A leucine on a strand of the target, a phage protein, lay at the centre of the site addressed by this antibody Fv. Its strand offered backbone groups for hydrogen bonding, and was flanked by a helical patch of aromatic and basic residues and by further strands. All structures and outcomes here came from computational modelling of the interface, and none was measured.

Target sequence: MLAEQAKRLARINRAALLKSKKKTYKYVKKRIVSSVEIGGSFVQFNRDEISYEAIKAIYKEGYTLQLSNEYGTTILTVIWE

Starting design: VH: EVQLQQSGPELVKPGASVKMSCKASGYNSGNQEMHWVKQKPGQGLEWIGYIILDFGIGKYNEKFKGKATLTSDKSSSTAYMELSSLTSEDSAVYYCARDNNLEYWGQGTLVTVSA VL: DIVMTQSPATLSVTPGDRVSLSCRASQSIKNKVHWYRQKSHESPRLLIKYGDILASGIPSRFSGSGSGSDFTLSINSVEPEDVGVYYCQNKNWNLLTFGSGTKLEIK

In silico complex, binder last:
Amino acid sequence: MLAEQAKRLARINRAALLKSKKKTYKYVKKRIVSSVEIGGSFVQFNRDEISYEAIKAIYKEGYTLQLSNEYGTTILTVIWE
Amino acid sequence: EVQLQQSGPELVKPGASVKMSCKASGYNSGNQEMHWVKQKPGQGLEWIGYIILDFGIGKYNEKFKGKATLTSDKSSSTAYMELSSLTSEDSAVYYCARDNNLEYWGQGTLVTVSA
Amino acid sequence: DIVMTQSPATLSVTPGDRVSLSCRASQSIKNKVHWYRQKSHESPRLLIKYGDILASGIPSRFSGSGSGSDFTLSINSVEPEDVGVYYCQNKNWNLLTFGSGTKLEIK
């Protein structure tokens, strides 16, 4: 294996590992549904636990997204009211 | 500590567009809301909307939909606002402010629309 | 839409005076009010958040009180550098609204 190939594969694998640690669109939608079932109008997440792709997908579905910083943690709020 | 540096003053003709910038430094999170606020000379503060720098997504005050377009560049930690179809009513100082409580403010960008 | 009504429009005082600035929301906003001061030719500066929490670096002569729809910013002993326009602000999920402002002047 050439050094340049090893460098590229390592970069791809590091990105995949980071992506696999984060919650996906399905998780966010499940939380939304659970909140709707009890009459809720928003859900909150630790921003760092949610994938970029999930955030973009939720936005495209018409949800309002807000960020706040609480005690050094970035909170993502997903809102449908 | 966060510092917000805005682009310089603009003198523009009616009907034109203008694009201004707000660069954040000293705080490296692109996850925070960047708000935009209008202040006409001698008048109060009016919220335009916000953008989340890392995602290029946000929310507008309905009054400014069609007038203002908010964008961002994550790599430079910079938010942009473009104002279109300018009239004398758009002459104002425009501030950027960060975070969700508007704790940090830029110095303002003066836009003068002159026939 | 929530309207934030400030009074008085202008307040002229002597250094050392205790002053109170009023902000009324058109409906209950619990404690979701923030206060800013804007000195002439400067950007606004956050003073009080969530009705009564002093922002970082703000002198203790500033305080906030109230809840629901009626809020007050108090300055225990006005100093010359307190001259400026004071705004209250509310943010909900859909809209961020500033009050019309109270101008504080020194006689």

Numbering is sequential along each chain. Binder residues are marked VH or VL, and unmarked residues belong to the target. Each design was built from the incumbent, the best design up to that point, and compared with it.

Design 1 replaced F to Y at VH position 55, G to I at VH position 58 and W to N at VL position 93, and came out behind in the prediction. VH F55 had rested against R47, Y52 and I55, and VL W93 had covered F42, Q66, T77, I79 and E81. Losing that broad ring may have mattered, but the variant could not be placed reliably, leaving the cause open.

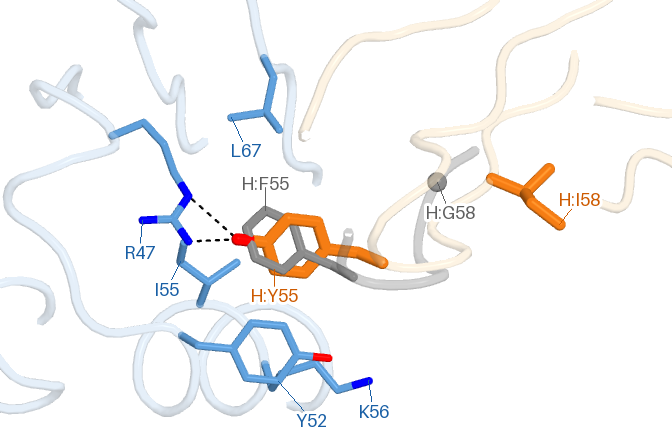
F to Y at VH position 55 and G to I at VH position 58 near target R47, Y52, I55 and K56, with old side chains gray, new ones orange and target residues blue. Each close-up shows one of several predicted models, with close polar atoms joined by dashes; a bond that most other predictions lack is treated as absent in the text.

Design 2 combined E to Q at VH position 33, F to Q at VH position 55 and N to Y at VL position 94. It was predicted to bind worse. VH E33 had hydrogen-bonded to the L67 backbone, and VL N94 had only grazed E81. No dependable pose emerged, although a flexible, polar glutamine plausibly covered the helical patch less well than the ring of VH F55.

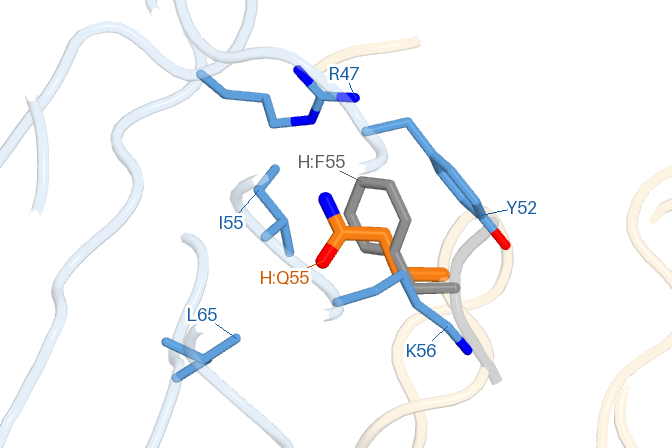
F to Q at VH position 55, laid onto the earlier pose, with target R47, Y52, I55 and K56.

With Y to S at VH position 50 and I to Y at VH position 52, design 3 was inferior by the score. In CDR-H2, VH Y50 had reached the L65 backbone and VH I52 had leaned on L67. Serine was probably too short for that hydrogen bond, and tyrosine may have crowded L67, but the binding geometry was too uncertain to tell.

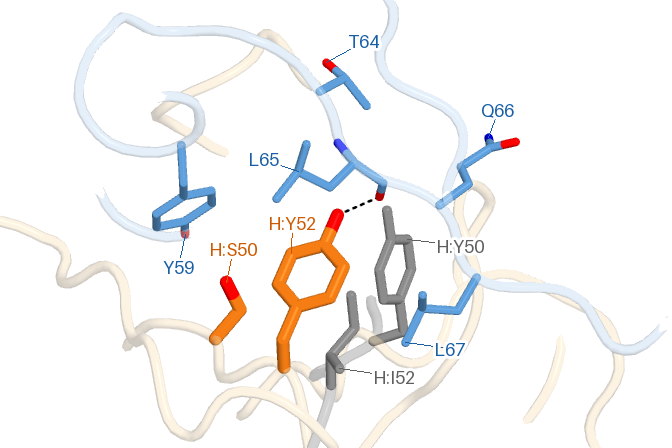
Y to S at VH position 50 and I to Y at VH position 52, beside target L65, Q66 and L67.

Design 4 carried G to D at VH position 56, G to I at VH position 58, W to F at VL position 93 and N to A at VL position 94. The modelled interaction got much stronger, and this became the incumbent. VH I58 formed a backbone hydrogen bond to Y59, and VH F55 added packing against K56. VL F93 kept F42 and I79 but gave up tryptophan's other contacts, while VH D56 and VL A94 made only glancing ones. Replacing two glycines may have steadied CDR-H2, though no single replacement could be credited.

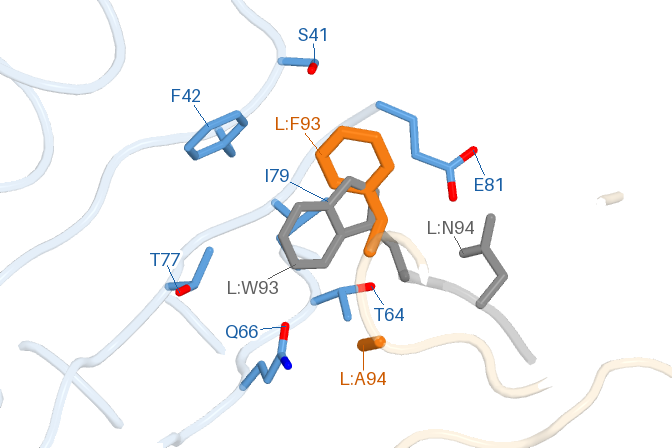
W to F at VL position 93 and N to A at VL position 94, with target F42, Q66, I79 and E81.

D to E at VH position 54 and F to Y at VH position 55 put design 5 ahead in the prediction, and both were carried forward. VH D54 had merely brushed Y52, whereas the longer glutamate formed a salt bridge with R47. VH Y55 also hydrogen-bonded to R47, while retaining the packing on Y52 and I55 and the backbone hydrogen bond to K56. The pair apparently suited a nonpolar patch with a positive rim.

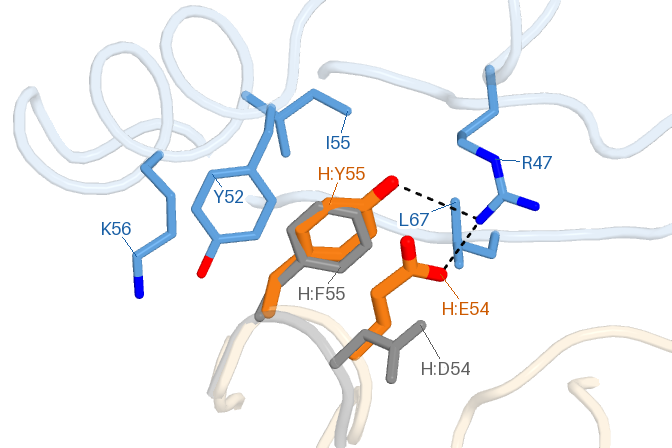
D to E at VH position 54 and F to Y at VH position 55, facing target R47, Y52, I55 and K56.

Design 6 made its replacements in VH: N to I at position 31, Y to L at position 50, I to S at position 57 and N to T at position 100. The set was predicted to be highly damaging. The original residues had engaged L67, the L65 backbone, Y59 and L65, and S68, respectively. Support along much of the central strand may have gone at once, but no trustworthy complex was obtained.

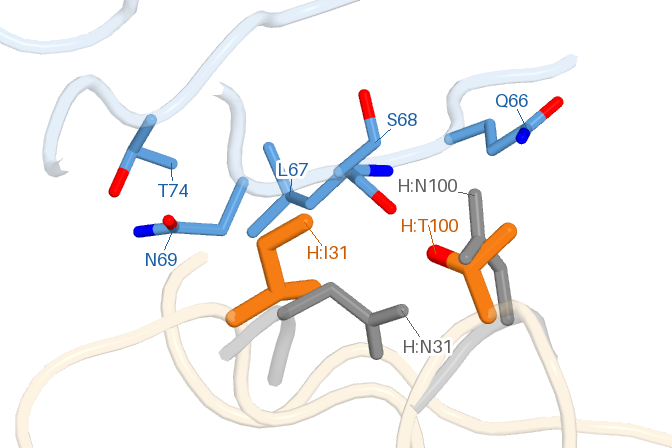
N to I at VH position 31 and N to T at VH position 100, laid onto the earlier pose near target L67, S68 and N69.

In design 7, VH received S to N at position 29, Y to S at position 55, I to V at position 57 and I to L at position 58. It fell far behind in the prediction. The pose was unresolved. Serine could hardly have reproduced the packing of VH Y55 on Y52 and I55, making it a likelier cause than the conservative changes facing Y59 or the peripheral one near N69.

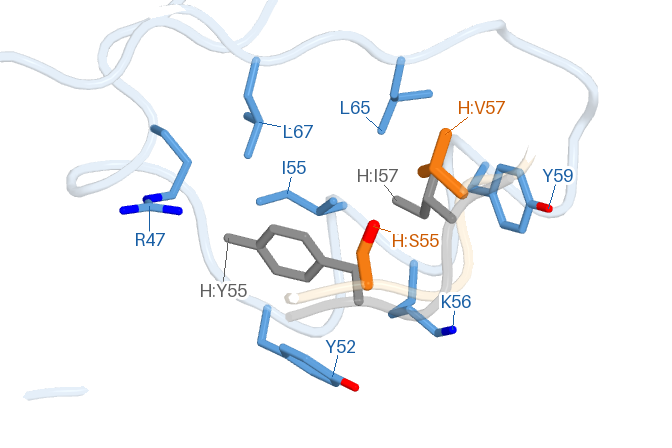
Y to S at VH position 55 and I to V at VH position 57, laid onto the earlier pose with target Y52, I55, Y59 and L65.

Design 8 joined G to S at VH position 30, Y to I at VH position 55, I to F at VH position 58 and F to Y at VL position 93, and was predicted to bind much worse. Its placement was again unreliable. Isoleucine at VH position 55 lacked a flat ring to lay against Y52, so hydrophobicity alone may have been insufficient, although the accompanying changes near N69, Y59 and F42 could also have contributed.

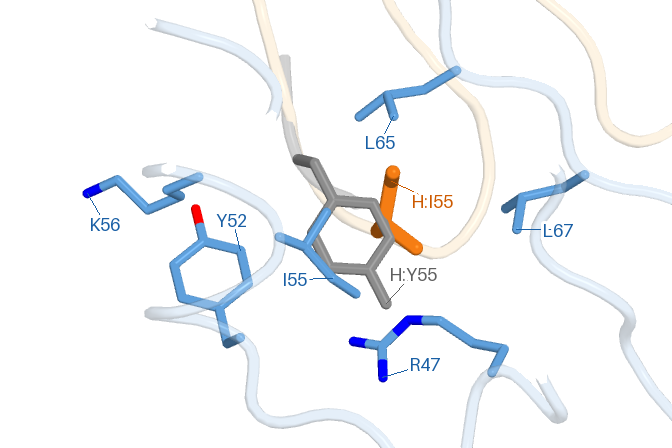
Y to I at VH position 55, with target R47, Y52, I55 and K56.

G to T at VH position 30 and F to N at VL position 93, in design 9, were predicted to be tolerated, and the incumbent stayed. VH T30 made no steady contact, and VL N93 retained only I79. New hydrogen bonds from VH K59 to T64 and from the VL A94 backbone to Q66 perhaps offset the lost ring and the loss of the VH E54 salt bridge. Every replacement of design 1 had now appeared without a net penalty, suggesting that its result depended on combination or context.

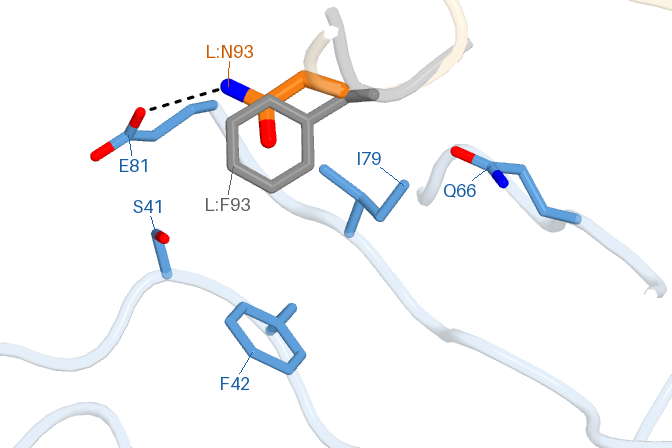
F to N at VL position 93, near target F42, Q66, I79 and E81.

Design 10 introduced E to D at VH position 33, N to L at VL position 92 and L to Y at VL position 96. It was superior by the score and became the incumbent. VL Y96 hydrogen-bonded to Q66, which leucine's side chain could not do. The shorter VH D33 lost the bond to the L67 backbone, and VL L92 stayed clear of the target. Elsewhere, VH N100 gained packing on L67 and a hydrogen bond to the N69 backbone, and VL K32 paired with E70. The benefit may have been spread across these contacts.

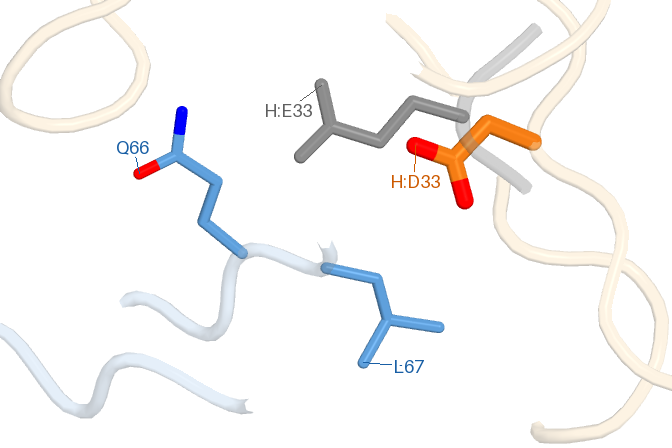
E to D at VH position 33, beside target Q66 and L67.

Design 11, with N to Y at both VH positions 31 and 101, had a weaker modelled interaction. VH Y31 exchanged packing on R47 for packing on S68 and N69 and a hydrogen bond to the N69 backbone, while VH Y101 remained marginal. However, VH N100 lost its packing on L67, VL Y50 on E70 and VL I53 on Y71. The added bulk may have displaced neighbouring loops.

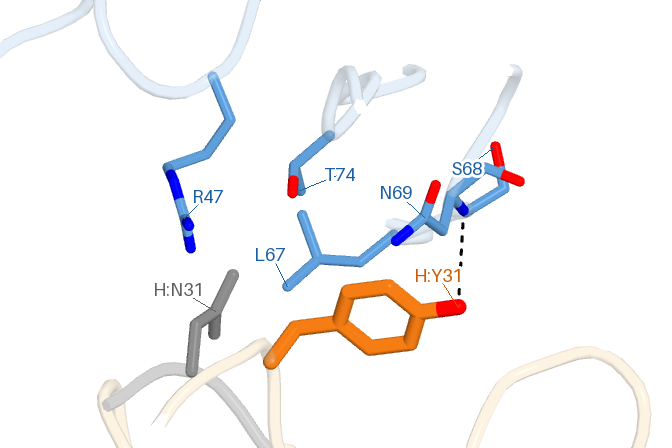
N to Y at VH position 31, with target R47, L67, S68 and N69.

Design 12 changed VH by Y to L at position 55, D to K at position 56 and N to L at position 101, and was markedly inferior by the score. VH L55 kept Y52 and the backbone bond to K56 but lost I55. VH K56 brought a positive charge near target K56, a possible repulsion, and VH L101 made no lasting contact. The VH N100 bond to N69 and the VL contacts with E70 also disappeared, so the loss extended beyond the helical patch.

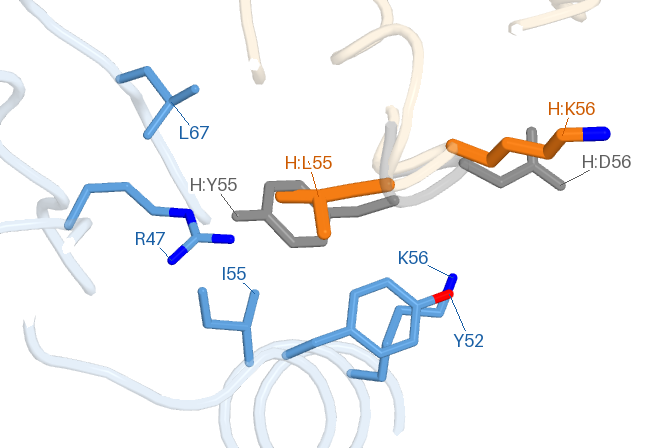
Y to L at VH position 55 and D to K at VH position 56, facing target Y52, I55 and K56.

Design 13 brought together I to L at VH position 52, E to W at VH position 54, N to Y at VH position 100 and Y to Q at VL position 50. It came out behind in the prediction. VH L52 still met L67, and VH W54 only skimmed Y52. VH Y100 lay along Q66, L67 and S68, and VL Q50 hydrogen-bonded to E70, but both forfeited their predecessors' bonds to the N69 backbone. These losses, with others at Q66 and Y71, seemingly outweighed the new contacts.

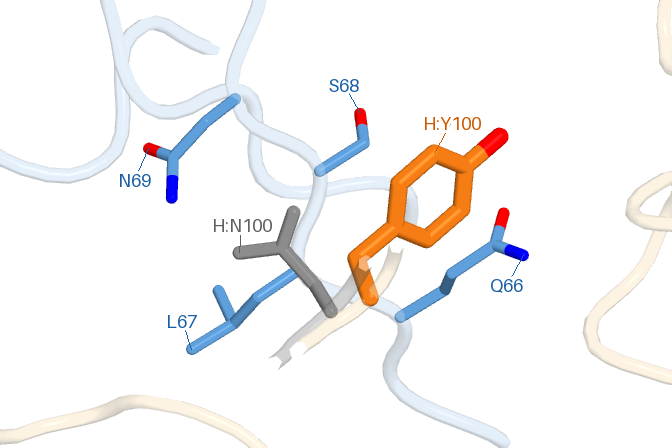
N to Y at VH position 100, along target Q66, L67, S68 and N69.

Y to N at VH position 50 and Y to L at VL position 50, in design 14, were predicted to be damaging. VH N50 no longer reached the L65 backbone. VL L50 packed against E70 and Y71 but had no hydroxyl for the N69 backbone, and the VL A94 bond to Q66 was lost too. Both tyrosines had probably been useful for holding a polar tip on a long, rigid side chain.

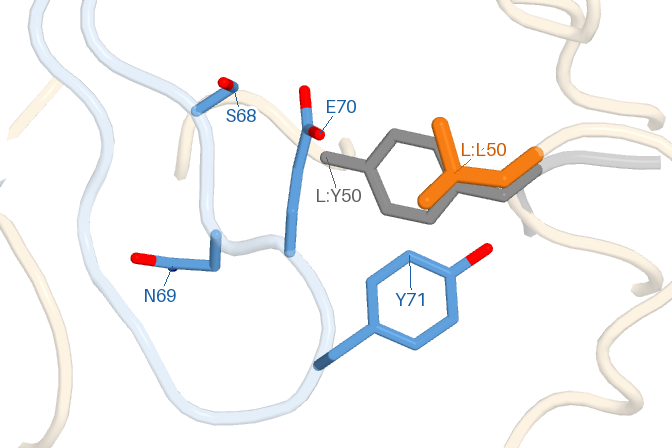
Y to L at VL position 50, with target N69, E70 and Y71.

Design 15 comprised E to S at VH position 54, Y to K at VH position 55 and Y to P at VL position 96. The modelled interaction got far weaker, and no credible pose was found. Lysine would have replaced a ring with a positive charge near R47 and K56. Proline could not have supplied the hydrogen bond of VL Y96 to Q66 and may have distorted CDR-L3.

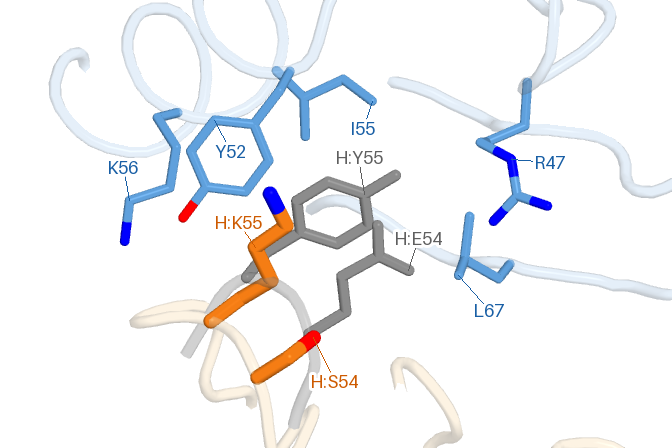
E to S at VH position 54 and Y to K at VH position 55, laid onto the earlier pose with target R47, Y52 and K56.

Design 16, with D to E at VH position 56, I to A at VH position 57 and A to S at VL position 94, was level with the incumbent in the prediction and was not adopted. VH E56 stayed peripheral, VH A57 still touched Y59 and L65, and VL S94 lost the hold on Q66. Extra packing by VH I52 and VH Y55 may have balanced this and the loss of the VH N100 and VL K32 interactions.

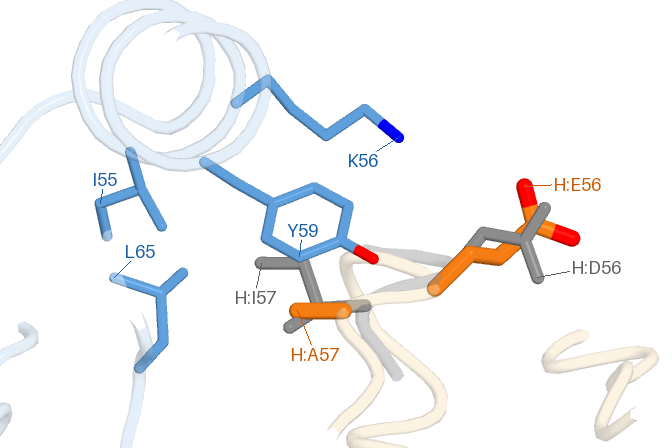
D to E at VH position 56 and I to A at VH position 57, near target K56, Y59 and L65.

The best overall was design 10, which included the replacements of designs 4 and 5. It had a confidently modelled interface and was predicted to bind far better than the start.

Final design: VH: EVQLQQSGPELVKPGASVKMSCKASGYNSGNQDMHWVKQKPGQGLEWIGYIILEYDIIKYNEKFKGKATLTSDKSSSTAYMELSSLTSEDSAVYYCARDNNLEYWGQGTLVTVSA VL: DIVMTQSPATLSVTPGDRVSLSCRASQSIKNKVHWYRQKSHESPRLLIKYGDILASGIPSRFSGSGSGSDFTLSINSVEPEDVGVYYCQNKLFALYTFGSGTKLEIK

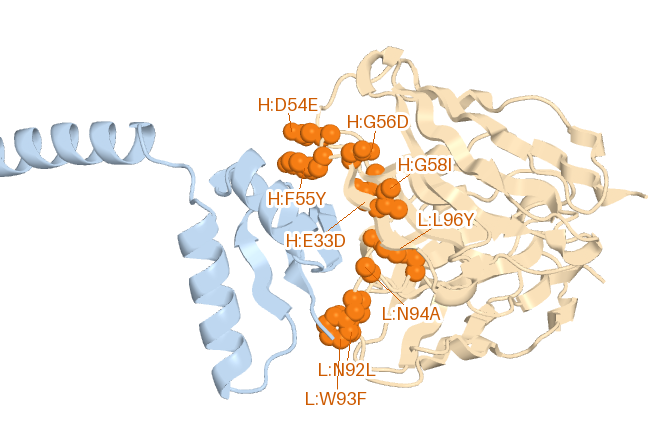
The final complex, with the target pale blue, the binder pale orange and side chains differing from the start as orange spheres.

The predictions favored an aromatic residue at VH position 55 against Y52 and I55, with acidic residues rather than lysine nearby, although the R47 salt bridge did not persist. Every design lacking that ring fell behind, always with other replacements present. Along the central strand, they favored well-placed hydrogen-bonding side chains: VH Y50 for the L65 backbone, VL Y96 for Q66, and VH N100 and VL Y50 for the N69 backbone. VH I52 supplied aliphatic packing on L67, VH I58 a backbone bond to Y59, and VL K32 a charge partner for E70. VL F93 covered F42 and I79, but that position and VH position 57 accepted smaller residues. The changes to avoid, on these predictions, were removing the ring at VH position 55, replacing either tyrosine at position 50, and adding bulk around S68 and N69.